Q: What chemical problem does this site on a YolD-like family protein from Flavobacteriaceae pose?

A: It mixes greasy side chains, including tryptophan, methionine and valines, with polar groups. A binder has to cover the first kind without leaving the second short of hydrogen-bond partners. All structures and binding effects here are computed predictions, not experimental findings.

Q: The target sequence is: MTTTFKPIEKEAIADLIFPVTDVLTDKHEILQRKQDLERAMVIGNTEHVKIEIFFEDDKEQYVTNTTVWAVTPEHIVLKKGVTIPIKRIYRII

The starting 67-residue minibinder is: MSERFKRLMKEAVELLERMEEEIKKGGATELLKGMYENLKELLDEGDKVNDEVLEAIIINSKKFLSQ

This is the structural model for those sequences.
């Protein structure tokens, strides 16, 4: 596997430390990320479908499988109120 | 518990009431109905909710109320 994202349960995400830097640098990818998250929020509220969210804290790359409940300018809010800063998200599937 | 958190909790409860009223009238979107159920579940978990989460959900959900 070319990329190793460590599975993490959403309940453990609250303990992570996130830098303020963006893991992406390409403006097209940054815009696409935001649009994808907003679509995921719609699906998360209407269909309760879980998605895979690939992100990085200060030390490790993680993947979590859960539902997006809200998107703000700076964070997403997951099922059960867990947050991830958008700048720390590589992609969703 | 901060004063900001207490204010946001009151706003979240009032938001649930507005959502419930709109759903009861009929014509509410499936998105609004889903957000209502999700907000109820979130508030039932109590101490796992913080100011940032409450504010995010309130702002996000208000976009989809008809009024």
């Amino acid at each position: 596997m070319t990329t190793t994202f460590k599975p993490i349960e959403k309940e453990a995400i609250a303990d992570l430390i996130f830098p303020v830097t963006d893991v992406l640098t390409d403006k097209h990818e940054i815009l696409q990320r935001k649009q994808d998250l907003e679509r995921a929020m719609v699906i998360g509220n209407t269909e309760h479908v879980k998605i895979e969210i690939f992100f990085e804290d200060d030390k490790e790359q993680y993947v979590t499988n859960t539902t997006v409940w809200a998107v703000t300018p700076e964070h997403i809010v997951l099922k059960k109120g867990v947050t991830i800063p958008i700048k720390r998200i590589y992609r969703i599937i | 518990m901060s004063e900001r958190f207490k204010r946001l909790m009151k706003e979240a409860v009032e938001l649930l009431e507005r959502m419930e009223e709109e759903i009861k009238k009929g014509g509410a979107t499936e998105l609004l109905k889903g957000m209502y159920e999700n907000l109820k579940e979130l508030l039932d978990e109590g101490d796992k909710v913080n100011d940032e989460v409450l504010e995010a959900i309130i702002i996000n959900s208000k976009k989809f109320l008809s009024q």

How do they meet?

A: Through the binder's second and third helices. Helix 2 lies against target V42, N45, T46, W69 and K80, and helix 3 against target M41, W69, A70, V77 and G81. From here on, residues are the binder's unless marked as the target's.

Q: How does E52I compare with the starting design?

A: It probably outperforms it by far. On helix 3, E52 has no steady partner, whereas isoleucine rests against target H75 and T83, which suggests that this patch suits a nonpolar side chain. Nearby, I59 reaches target T72 and N60 hydrogen-bonds to the backbone of target V71, though E45 loses its salt bridge to target K80. This variant becomes the running best.

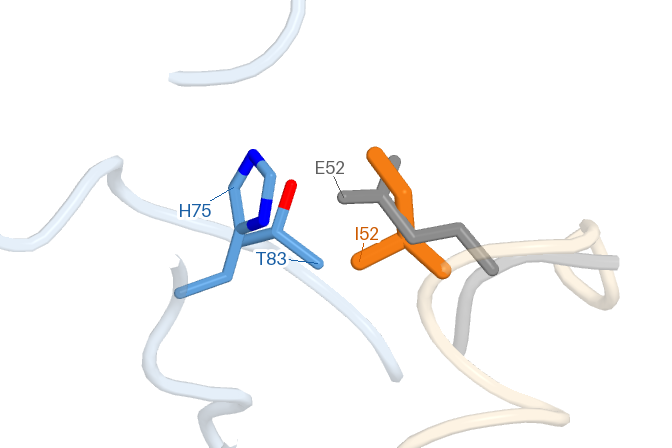
E52I is shown beside target H75 and T83, with the old side chain gray, the new one orange and target residues blue. Only one of the repeated predictions is pictured each time, with dashes for its possible hydrogen bonds; the text counts only contacts that most of the models share.

Q: True or false: L31V with V53A is predicted to bind less tightly than the running best.

A: True, much less tightly in the model. Shortening L31 on helix 2 gives up target V42. On helix 3, alanine keeps target G81 and adds target V77, but I52 loses target T83 and I59 loses target T72. This pair alone cannot show which change costs more.

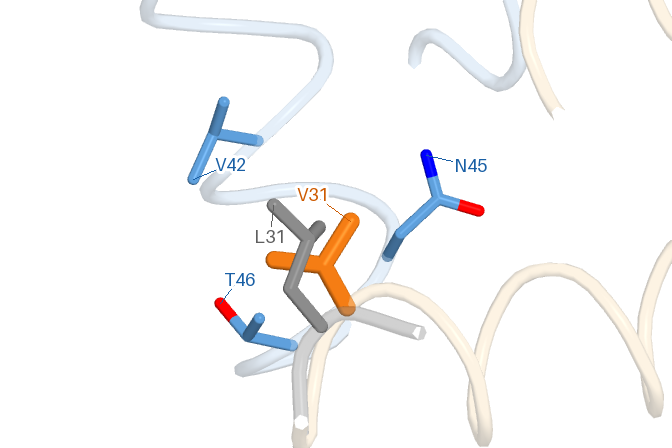
L31V is shown with target V42, N45 and T46.

Q: Tell me whether E30D affects binding.

A: It doesn't appear to: predicted binding is about the same. Either acid on helix 2 only grazes target N45 and T46, so its length probably matters little. The running best keeps E30.

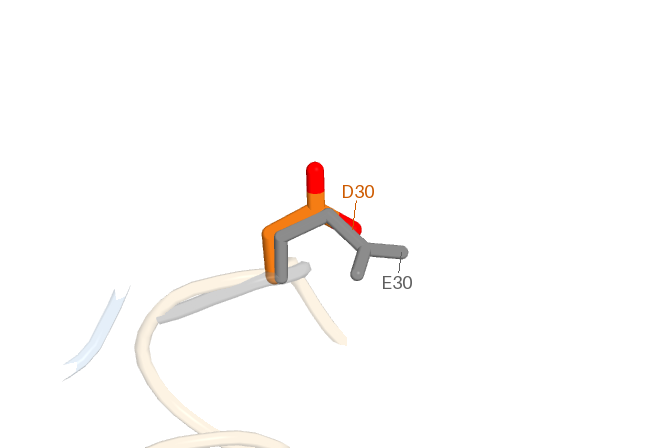
E30D is shown with no target residue near enough to draw.

Q: Evaluate M35L with I52E against the running best.

A: It probably underperforms by a wide margin. Leucine at 35 on helix 2 meets target N45 as methionine does, while the restored glutamate lets go of target H75 and T83. Undoing the earlier gain is the likely cause, though the share of M35L is unknown.

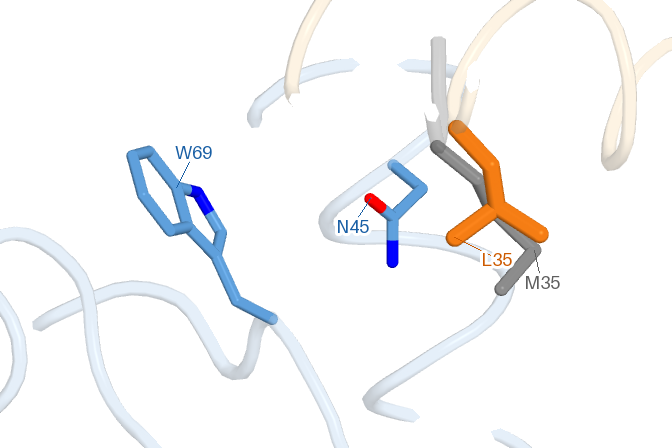
M35L is shown with target N45 and W69.

Q: True or false: N38L with N60I is expected to loosen binding.

A: True, predicted binding is far weaker. In the running best, N38 on helix 2 hydrogen-bonds to target N45, and N60 on helix 3 to the backbone of target V71. Hydrocarbon side chains can make neither bond. That may explain the loss, but the variant cannot be placed reliably on the target, so its contacts are unknown.

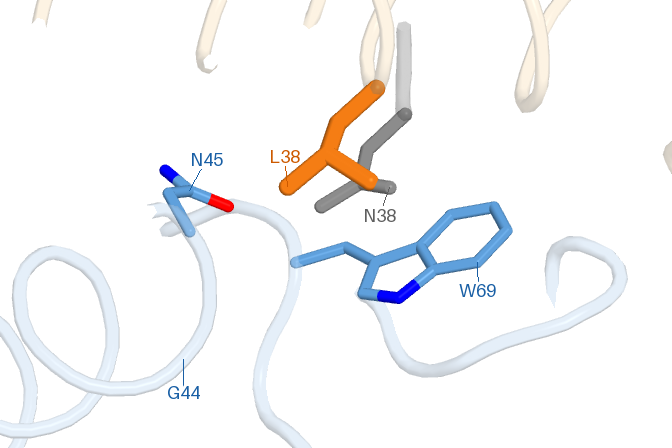
N38L is shown with target G44, N45 and W69.

Q: Does L39W affect binding?

A: It seems to: predicted binding weakens. L39 on helix 2 only brushes target W69 and A70. Tryptophan adds a hydrogen bond to the backbone of target W69, but E41 loses that residue and N60 loses target A70. The large ring may disturb its neighbors more than the bond repays.

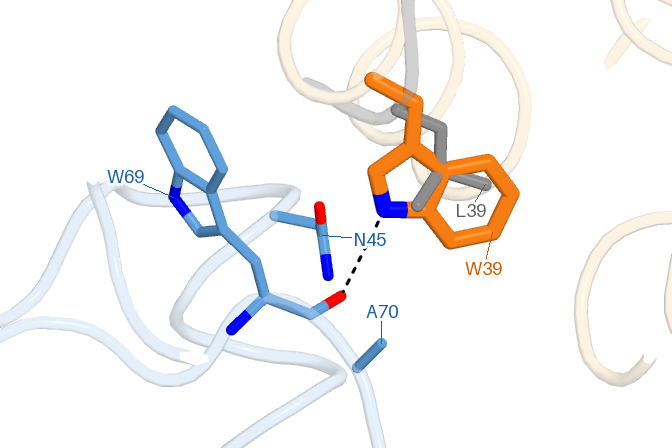
L39W is shown with target N45, W69 and A70.

Q: How does E55K with N60F compare with the running best?

A: It probably falls far short. On helix 3, lysine gives up the faint touch of E55 on target T72. Phenylalanine keeps target A70 and reaches target M41, but the bond to target V71 disappears, and F64 loses target M41. The two rings may compete, although neither change is isolated.

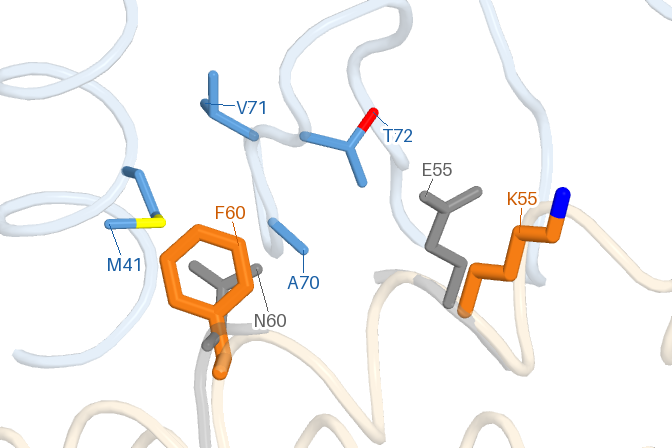
N60F and E55K are shown with target M41, A70, V71 and T72.

Q: True or false: N38W with I52S is modelled as binding less tightly.

A: True, and the predicted drop is large. No trustworthy arrangement of the complex emerges. Tryptophan may be too bulky for the place N38 holds beside target N45 and W69, and serine offers little nonpolar surface to target H75 and T83. Either or both could be responsible.

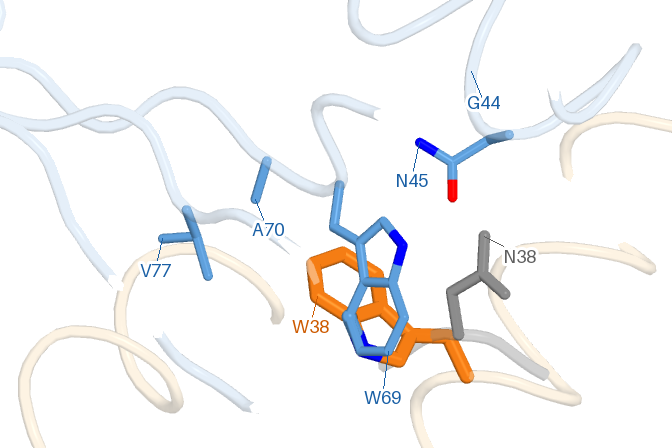
N38W is shown with target G44, N45, W69, A70 and V77.

Q: Tell me whether L31V alone affects binding.

A: It seems to: computed binding weakens. Leucine spans target V42 and T46, while valine reaches only the threonine, apparently being too short. The loss is smaller than when V53A accompanies it, which suggests that V53A adds a cost.

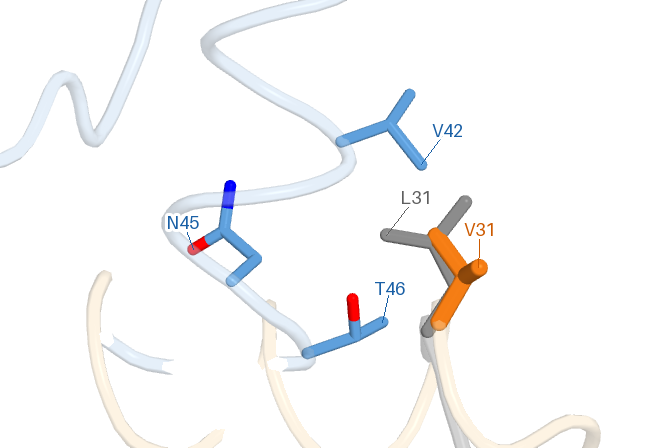
L31V is shown with target V42, N45 and T46.

Q: Evaluate L42F against the running best.

A: It probably underperforms badly. L42 on helix 2 sits against target W69 and V77. Phenylalanine keeps both and adds target G81, while N60 loses target A70. The contacts hardly explain so large a loss; perhaps the rigid ring fits poorly here.

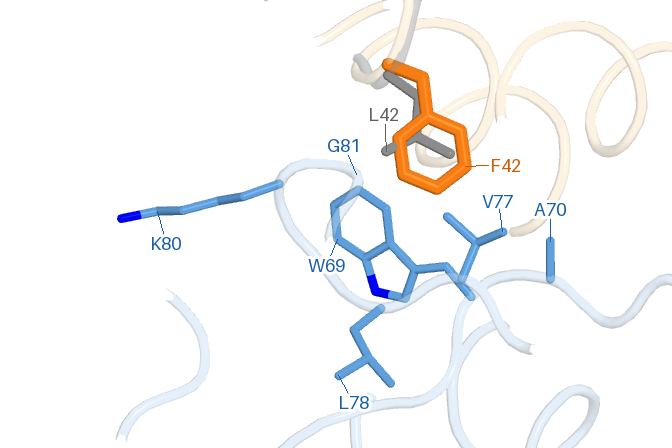
L42F is shown with target W69, A70, V77, L78, K80 and G81.

Q: True or false: E45Q with F64Y is predicted to bind less tightly.

A: False; it is predicted to bind more tightly. E45 on helix 2 has no steady partner in the running best, whereas glutamine, whose amide can donate a hydrogen bond, bonds to the backbone of target K80. Tyrosine on helix 3 covers target M41 as phenylalanine does, and L42 shifts from target V77 to target K80. The new bond may help, but the credit belongs to the pair. Both changes join E52I in the running best.

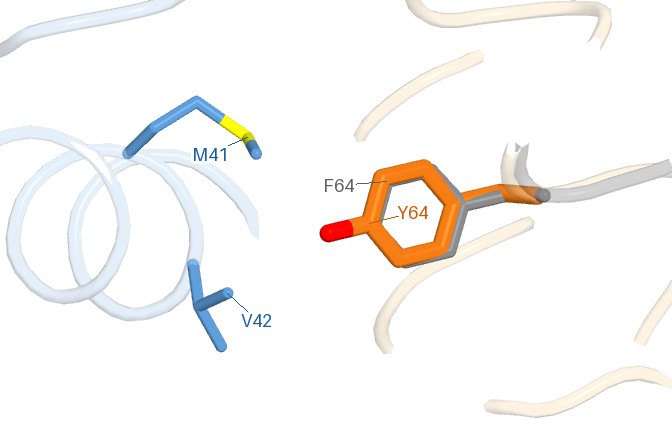
F64Y is shown with target M41 and V42.

Q: Does V53A on its own affect binding?

A: It seems to: predicted binding weakens sharply. Alanine again keeps target G81 and adds target V77, and I57 gains target W69 and V77. However, I52 loses target T83 and I59 loses target T72. Valine's bulk may hold helix 3 in a better position.

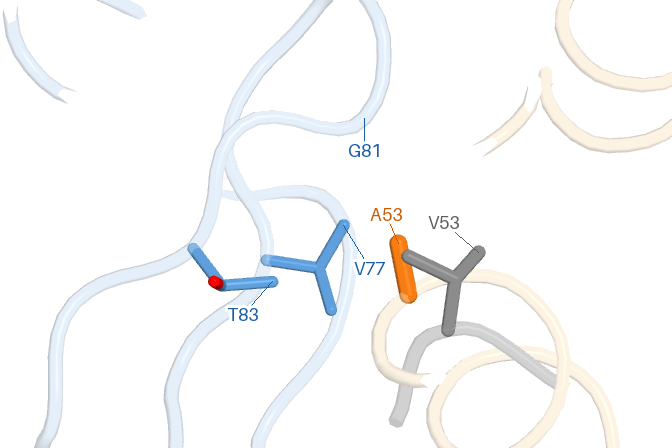
V53A is shown with target V77, G81 and T83.

Q: How does V53A with A56G compare with the running best?

A: It probably does far worse. A53 again adds target V77, while position 56, also on helix 3, skims target A70, T72 and V77 before and after. L42 loses target K80 and I59 loses target T72. Trimming a second side chain does not appear to rescue V53A.

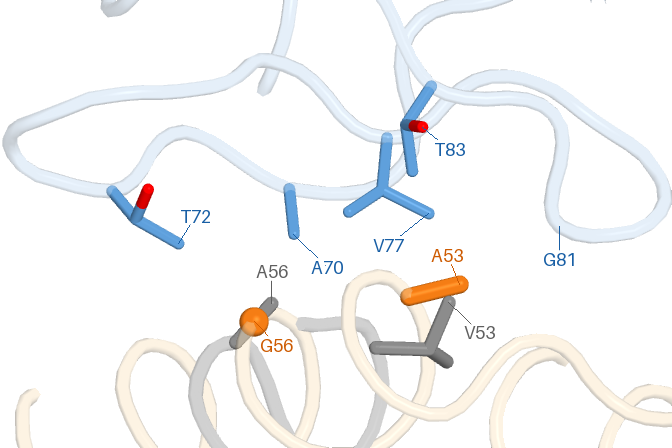
V53A and A56G are shown with target A70, T72, V77, G81 and T83.

Q: True or false: A56G alone is expected to loosen binding.

A: True, modelled binding is much weaker. Only a glancing contact with target V77 disappears, which explains little. Glycine tends to destabilize helices, so a more flexible helix 3 is a plausible cause.

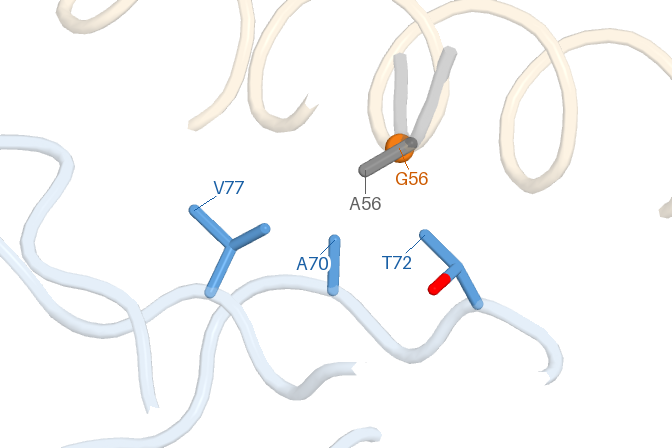
A56G is shown with target A70, T72 and V77.

Q: Tell me whether F5K with E41D affects binding.

A: It seems to: predicted binding drops steeply. Aspartate on helix 2 keeps target W69 and gains a salt bridge to target K80, but L42 loses that lysine and I52 loses target H75 and T83. Position 5 on helix 1 has no steady target contact either way, though lysine there might unsettle the binder's fold. The two effects cannot be separated.

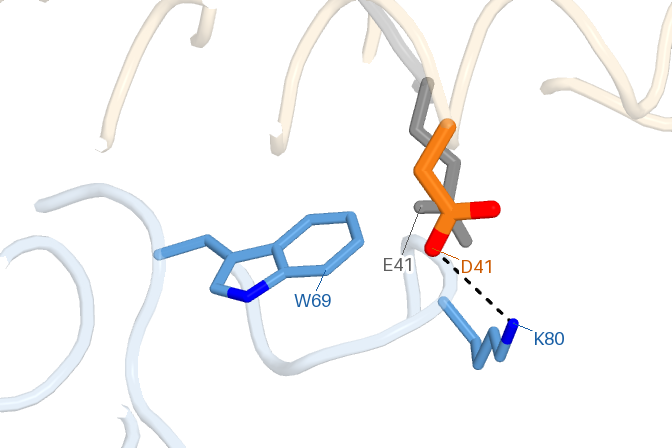
E41D is shown with target W69 and K80.

Q: Evaluate L42F now that the running best carries Q45 and Y64.

A: It probably underperforms by far. Leucine touches target W69 and K80; phenylalanine keeps the tryptophan but trades the lysine for target V77 and G81. A large loss in both backgrounds suggests that this spot suits leucine's size and shape.

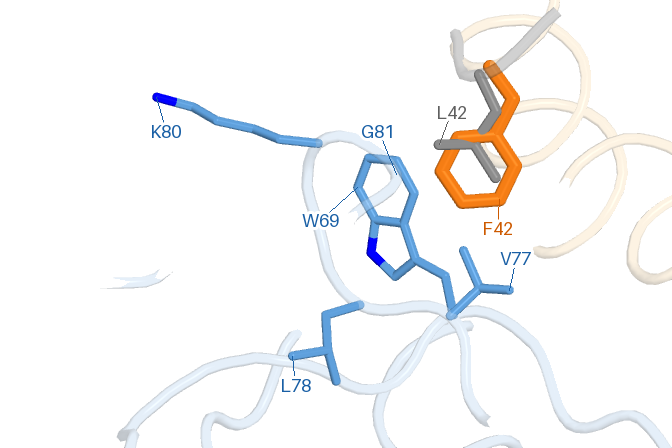
L42F is shown with target W69, V77, L78, K80 and G81.

Q: Which design is best overall?

A: The one carrying E45Q, E52I and F64Y. It is predicted to bind far better than the start, with a confidently modelled interface. Its sequence is: MSERFKRLMKEAVELLERMEEEIKKGGATELLKGMYENLKELLDQGDKVNDIVLEAIIINSKKYLSQ

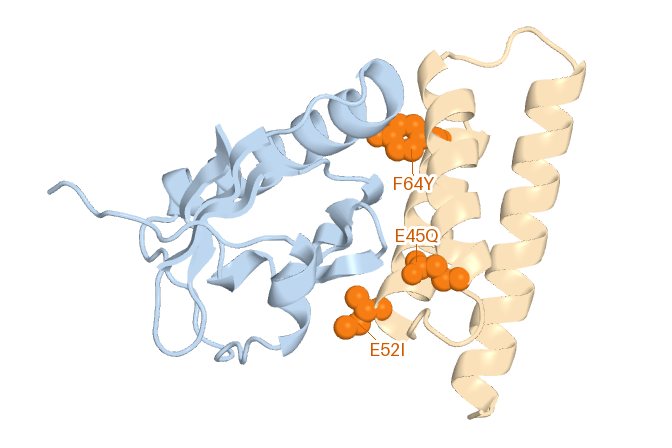
The final complex is shown with the target pale blue, the binder pale orange and side chains that differ from the start as orange spheres.

Q: What does this target want from a binder?

A: The predictions favor nonpolar side chains of well-matched size: L31 across target V42 and T46, L42 against target W69 and K80, I52 on target H75 and T83, and V53 over target G81. M35, E41 and I59 add contacts with target N45, W69 and T72 respectively, and an aromatic ring at 64 covers target M41.

The favored design also places amides at polar groups: N38 at target N45, Q45 at the backbone of target K80, and N60 at the backbone of target V71. The evidence for these comes only from paired changes.

The predictions disfavor glutamate at 52, shorter side chains at 31 and 53, glycine at 56, and large rings at 39 and 42. They also suggest judging any new contact by what its neighbors lose.